# Fitting a minibinder to a Tremellales nitroreductase domain

How does a small protein grip a surface that is both oily and charged? This site, on a nitroreductase domain-containing protein from Tremellales, mixes hydrophobic side chains that favor burial with lysines and histidines that need water or polar partners.

Target sequence: MSLIGSIEERRSHYVIDDRCDVEPAEVTALVKKVLRHVPSMFNMQSTRIVVLFGEHHRKLWDLVIGSLGEDILQKRPNVAHEHFSKVIDKLRSLQNGYGTLLFFEDGQTIEEIIEKYPAYRDKFETWSLQSSAIAQYAIWLTFTNLNPRIGMTLQHYYPDREEIGRLWGIPKEWKMTGQMPFGNIVEQPKEKSFKSPDDLVKVFT

Starting 74-residue binder: GEEALERLISVLESQSGLGAEEALEYWIETTKDNDIDWLVNVLEKVKNGEADELSDEQLEDAADFIEIAAPILQ

The predicted pose of the binder on its target:
Amino acid sequence: MSLIGSIEERRSHYVIDDRCDVEPAEVTALVKKVLRHVPSMFNMQSTRIVVLFGEHHRKLWDLVIGSLGEDILQKRPNVAHEHFSKVIDKLRSLQNGYGTLLFFEDGQTIEEIIEKYPAYRDKFETWSLQSSAIAQYAIWLTFTNLNPRIGMTLQHYYPDREEIGRLWGIPKEWKMTGQMPFGNIVEQPKEKSFKSPDDLVKVFT
Amino acid sequence: GEEALERLISVLESQSGLGAEEALEYWIETTKDNDIDWLVNVLEKVKNGEADELSDEQLEDAADFIEIAAPILQ
């Protein structure tokens, strides 16, 4: 598939299962190859990825769902819990998938580069998030191009940070920037609308 | 009441980054995409100027729901 074709085809997929014929080692090798070539300001290479398969993937989503349950009870005890059934179903659908990529930015790496270029301190948070977004999109495109049966999405409702750090040995300096569950596509996404490109791009010649 | 409606609109704005009218349109579409019919009903009544048909509990439940669930729905 062409690069432009992959860009046009890539969508968020929420209804997935674990019927992937790709091995974890193949996924991991692809993720490593793509991440190696993600650009970053000052070549700081601050992006970190944890890849979870099988019981680890399922455990992550149990923790996410558990955190939702705690938020409902603690912050909004008067909300009818049946109102959240569709939200829980969505998270269970992601849990049915094959694996999850967890994205982080390494605060230690960022502090080290700030020490070398202190005049730019206020810019590094933005630059770090830009590099994370590039990594996320590059991996997403690569999977779309090489294995269009694999669907992915991006989620920002995180489980308890200390718990996942304990479970998977994640350094405290790693700040979470996204969760990308993936698996075999069960249901195609709904129709999407687009803004006119003429409203988004200005040209001067 | 007016206070519950103002809270709901404030939550819709903060969880989308849009002004009130656009935030309402955005959340109606997002709620439909996630098949959350009870919330579609609440939001459409607000959009159509029918918020007086909603109890304070309905308005507060909608605001609470969006505040908790927004990262999951988007």

Every structure and binding effect here is computed, not measured. Each variant modifies the incumbent, the best design so far.

## Q15K and D61A

Binder D61, in helix 4, rests against target H83, while Q15 in helix 1 has no lasting target contact. Which way do these swaps move predicted binding?

Prediction: no clear change, so the incumbent stays. A61 only grazes the target, and binder D64 trades its salt bridge with target R76 for a hydrogen bond to target N78, perhaps an even exchange.

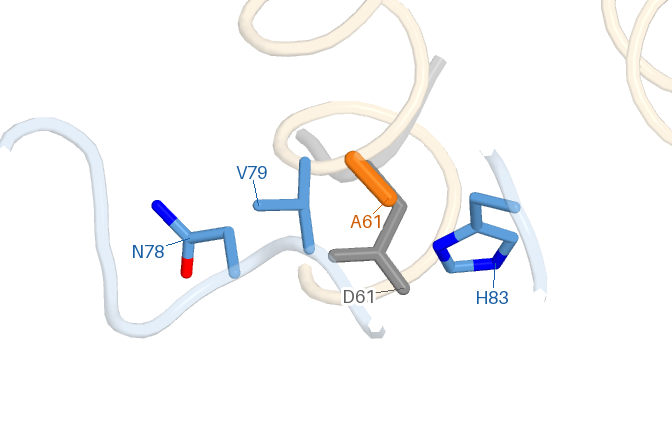
D61A beside target N78, V79 and H83, with the old side chain gray, the new one orange and target residues blue. Here and below, any dashes link polar atoms that lie close in one sampled model; the text goes by what most predictions agree on, which may be fewer bonds.

## F65I and L73F

In helix 4, binder F65 nestles against target H83, F84 and V87, while L73 grazes target V87 and K90. Is the modelled binder stronger, weaker or unchanged?

Prediction: much weaker. I65 touches target I72 and F84 but loses H83 and V87, and F73 leans on target V87. Losing the broad ring at 65 may hurt, though either swap could be responsible.

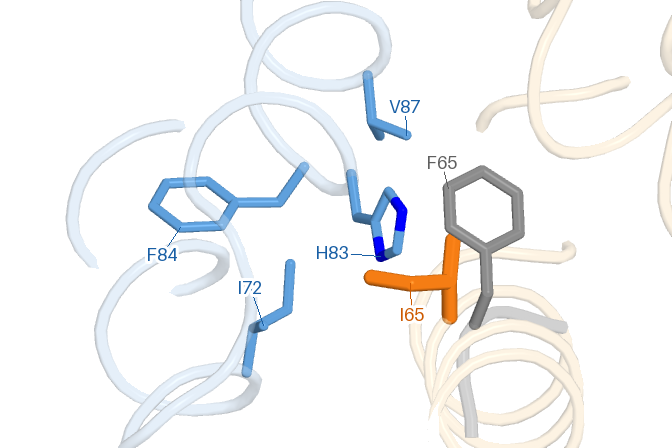
F65I with target I72, H83, F84 and V87.

## E67D

Binder E67, in helix 4, has no consistent target partner. Would shortening it be a step backward?

Prediction: no, more like standing still, and the swap is not kept. D67 forms a salt bridge with target K75, possibly offset by the cost of shedding water.

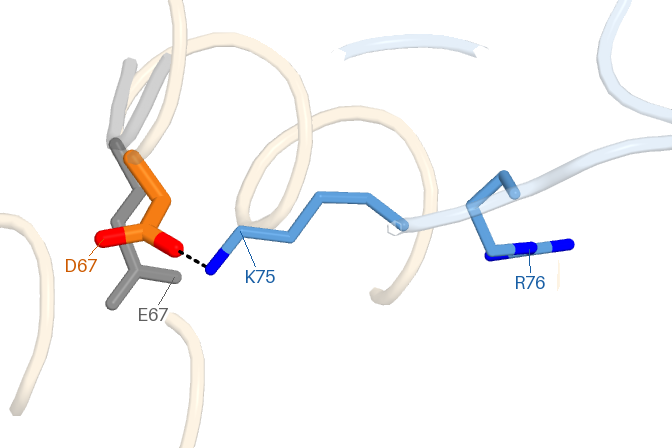
E67D near target K75 and R76.

## K32Y and L73D

Binder K32, in helix 2, brushes target K190, and L73 skims target V87 and K90. Do the swaps improve predicted binding, or are they a liability?

Prediction: a serious liability, with no reliable bound arrangement. A carboxylate may sit poorly beside oily target V87, but K32Y could also contribute.

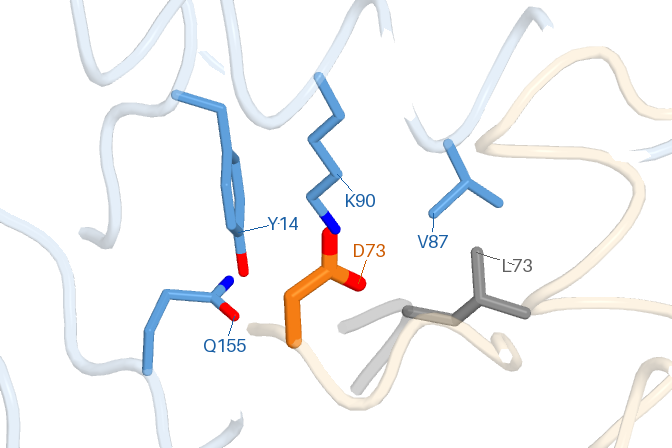
L73D overlaid on the incumbent's pose, with target Y14, V87, K90 and Q155.

## W27F, I36V and L39A

Binder loop residue I36 lies against target K86, while W27 (helix 2) and L39 (helix 3) make no lasting target contact. Where does predicted binding go when all three shrink?

Prediction: upward, and this becomes the incumbent. V36 lightly touches target H83 and K86, and binder D35 now settles against that lysine. Smaller side chains may let the loop adjust, but no single swap can claim the credit.

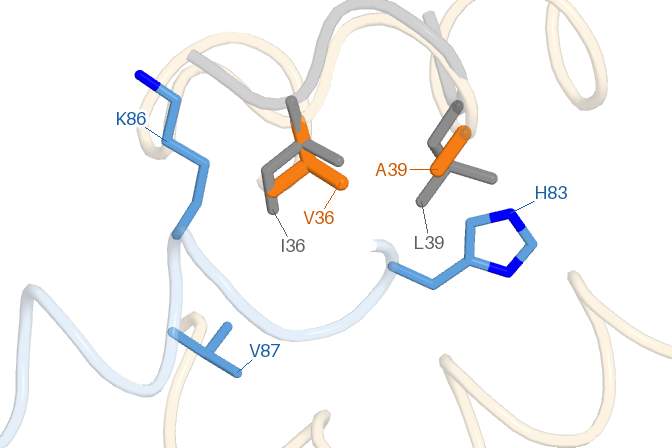
I36V and L39A with target H83, K86 and V87.

## W38L and F65L

Binder W38, in helix 3, lies against target H83 and hydrogen-bonds to its backbone. F65 meets target H83, F84 and V87. Is modelled binding stronger, weaker or the same with two leucines?

Prediction: far weaker, with no dependable pose. Leucine offers neither a flat ring nor a side-chain hydrogen bond donor, so the fit around target H83 probably suffers.

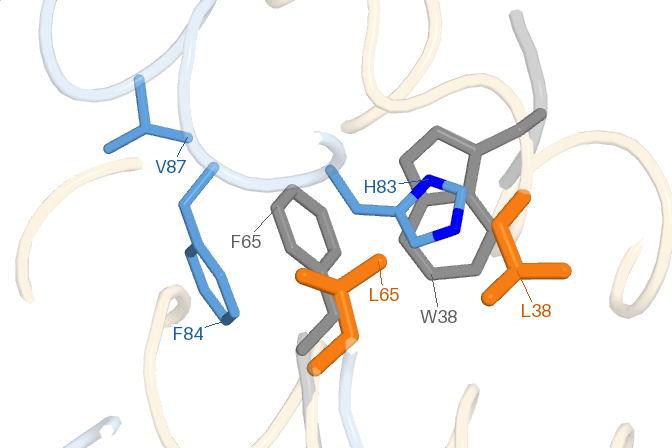
F65L and W38L with target H83, F84 and V87.

## N34H, D35E and F65L

Binder N34, in helix 2, hydrogen-bonds to target K90. Loop residue D35 touches target K86 and pairs with K190, and binder F65 spans target H83, F84 and V87. Would changing all three be a setback?

Prediction: yes, binding worsens sharply. H34 touches target K90 without the hydrogen bond, E35 shifts its salt bridge to target K86, and L65 keeps only target F84. Any of these changes could matter.

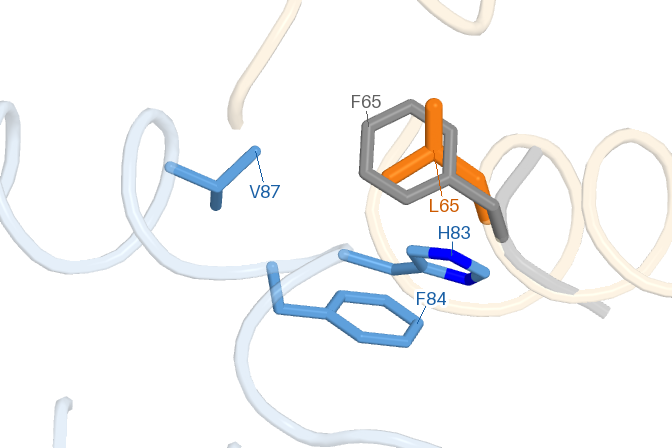
F65L with target H83, F84 and V87.

## T31L and V36F

Binder T31, in helix 2, has no regular target partner, and V36 skims target H83 and K86. Is extra bulk a help or a liability?

Prediction: a large liability. F36 presses against both target residues, but binder W38's hydrogen bond leaves the target H83 backbone and binder D35 no longer rests on target K86. The ring may crowd its neighbors, though T31L is not excluded.

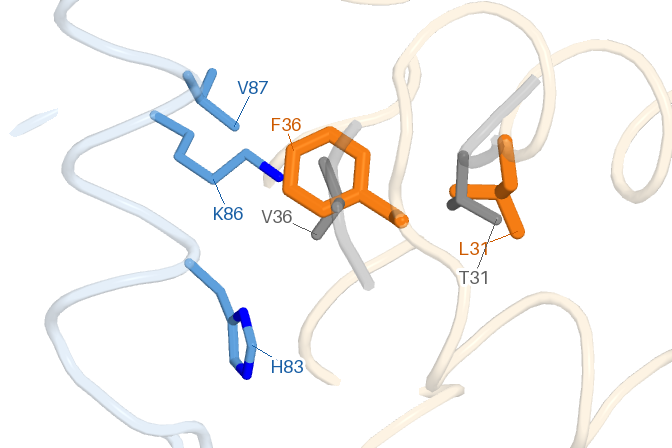
V36F and T31L with target H83, K86 and V87.

## I68Q

Binder I68, in helix 4, sits among target D71, I72, K75 and F84. In which direction does glutamine send computed binding?

Prediction: steeply downward, leaving no trustworthy pose. A polar amide probably cannot replace hydrocarbon against target I72 and F84.

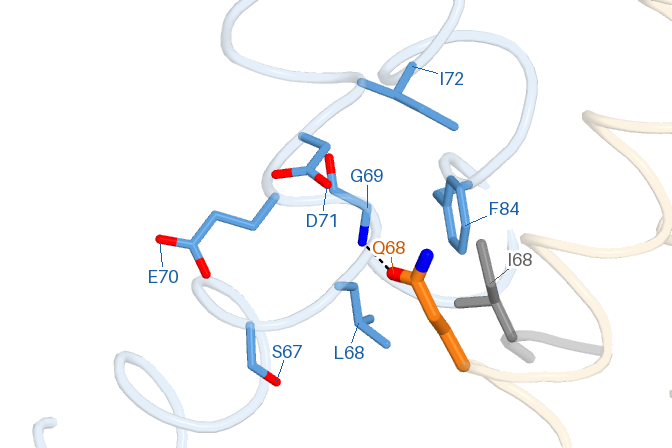
I68Q with target residues including L68, D71, I72 and F84.

## Q15K and E22S

Neither binder Q15 (helix 1) nor E22 (helix 2) holds a target contact. Is the predicted binder stronger, weaker or unchanged?

Prediction: stronger, and both swaps carry forward. Neither new residue engages the target, yet binder A69 now meets target F84 and binder Q74 gains a backbone hydrogen bond to target K90. The contacts do not reveal how the swaps cause this.

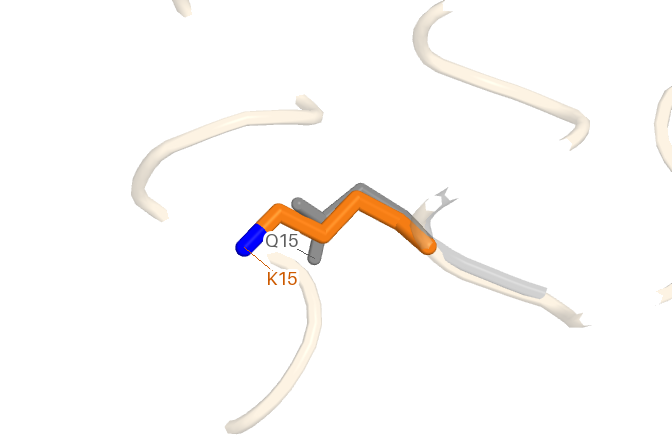
Q15K, with no target residue close enough to draw.

## N34T

Binder N34 hydrogen-bonds to target K90. Would threonine be a step backward?

Prediction: yes, binding worsens greatly. T34 touches target V87 instead, and the recent gains at binder A69 and Q74 disappear. Like histidine earlier, threonine seems unable to reproduce asparagine's hydrogen bond geometry.

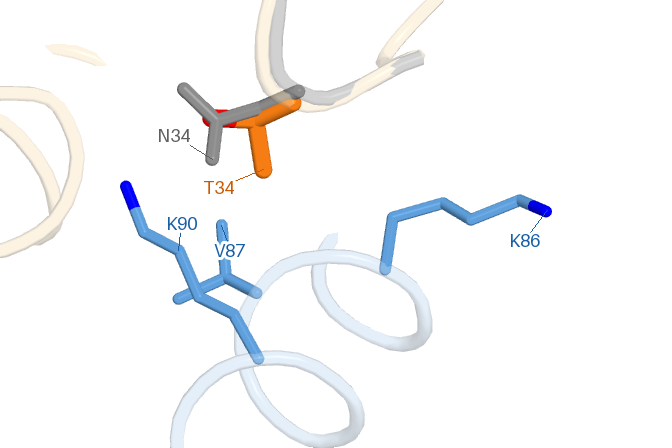
N34T with target K86, V87 and K90.

## D61A

In this incumbent, binder D61 touches target H83 and forms a salt bridge with target R76. Does alanine help or harm predicted binding?

Prediction: it improves binding, giving a new incumbent. A61 merely brushes target N78, V79 and H83. Binder D64 gives up its own bridge to target R76, hydrogen-bonds to target N78 and rests on V79, perhaps a better fit. The same swap was neutral alongside Q15K in the starting design, so its value appears to depend on context.

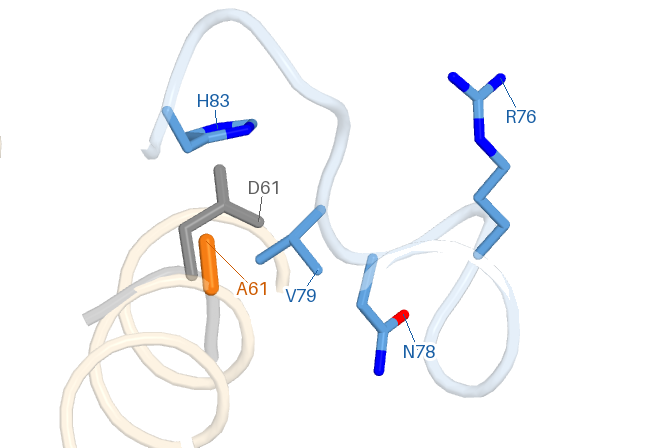
D61A with target R76, N78, V79 and H83.

## I72T

Binder I72, in helix 4, tucks among target L68, V87, L91 and Y157, with a backbone hydrogen bond to K90. Which way does threonine move modelled binding?

Prediction: far downward, with no convincing pose. Smaller and more polar, threonine likely underfills this oily pocket.

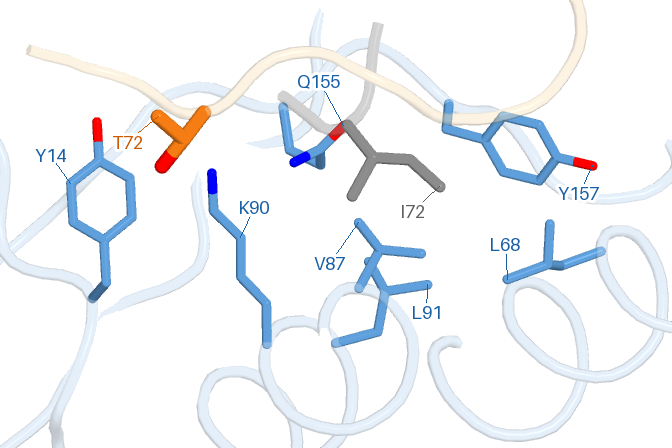
I72T overlaid on the incumbent's pose, with target residues including L68, V87, L91 and Y157.

## N34D and L73F

Binder N34 hydrogen-bonds to target K90, while L73 grazes target V87 and K90. Is binding expected to be stronger, weaker or unchanged?

Prediction: much weaker, and the binder cannot be placed reliably. Aspartate might seem suited to a lysine, but both positions have featured in earlier losses, and the blame cannot be divided.

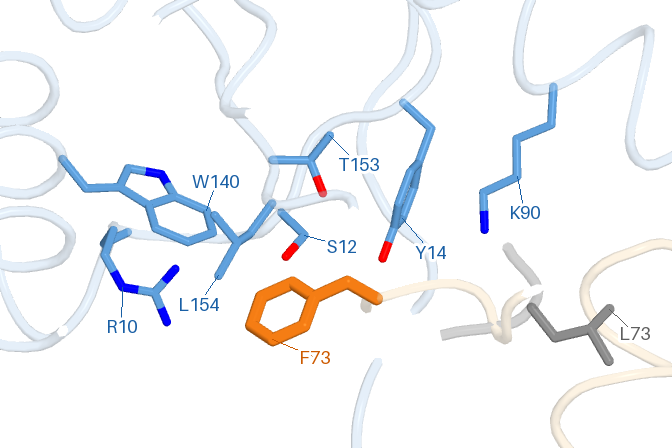
L73F overlaid on the incumbent's pose, with target residues including Y14, K90 and W140.

## D64N

Binder D64, in helix 4, lies against target K75 and V79 and hydrogen-bonds to N78. Would removing its charge set the design back?

Prediction: yes, binding worsens markedly. N64 still touches target K75 and V79 but loses the hydrogen bond. The carboxylate is probably a better acceptor and a better neighbor for lysine.

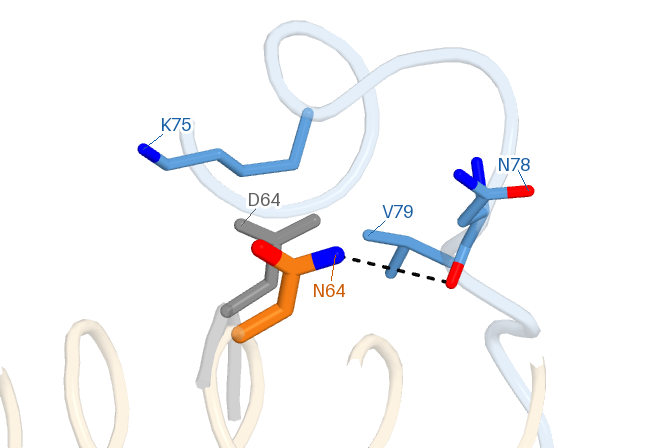
D64N with target K75, N78 and V79.

## F27W and A61D

Binder F27 has no lasting target contact, and A61 skims target N78, V79 and H83. Is restoring their starting residues an improvement or a liability?

Prediction: a liability, so the incumbent stays. D61 regains target R76 and H83, while binder D64 loses its bond to target N78. That fits the idea that alanine lets D64 sit better, although F27W may contribute.

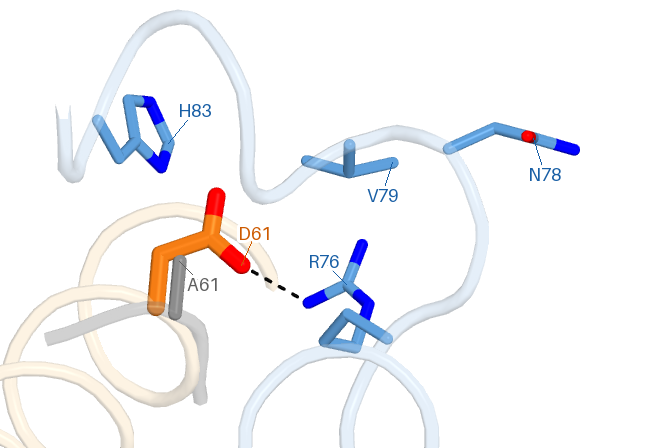
A61D with target R76, N78, V79 and H83.

## What this target wants

The best design carries Q15K, E22S, W27F, I36V, L39A and D61A. It is predicted to bind far better than the start, with a confidently modelled interface.

Final sequence: GEEALERLISVLESKSGLGAESALEYFIETTKDNDVDWAVNVLEKVKNGEADELSDEQLEAAADFIEIAAPILQ

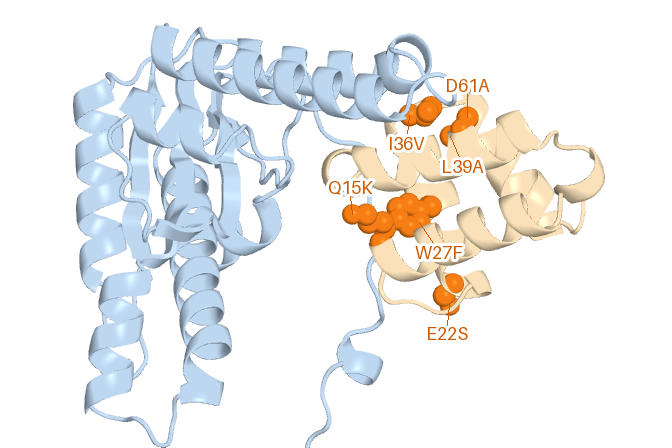
The final complex, with the target pale blue, the binder pale orange and side chains that differ from the start as orange spheres.

The predictions favor a hydrophobic face on binder helix 4, with isoleucine at 68 against target F84 and isoleucine at 72 among target L68, V87, L91 and Y157. They also favor aromatic binder residues W38 and F65 around target H83, though that evidence comes from combined swaps.

Around this core, they favor precise polar partners: binder N34 for target K90, and binder D64 for target N78. Alanine at 61 helps in the later background.

The clearest things to avoid are polar replacements at binder 68 and 72, and even modest substitutions at 34 and 64. Added bulk at 36 and replacing L73 also look unfavorable, though neither is tested alone.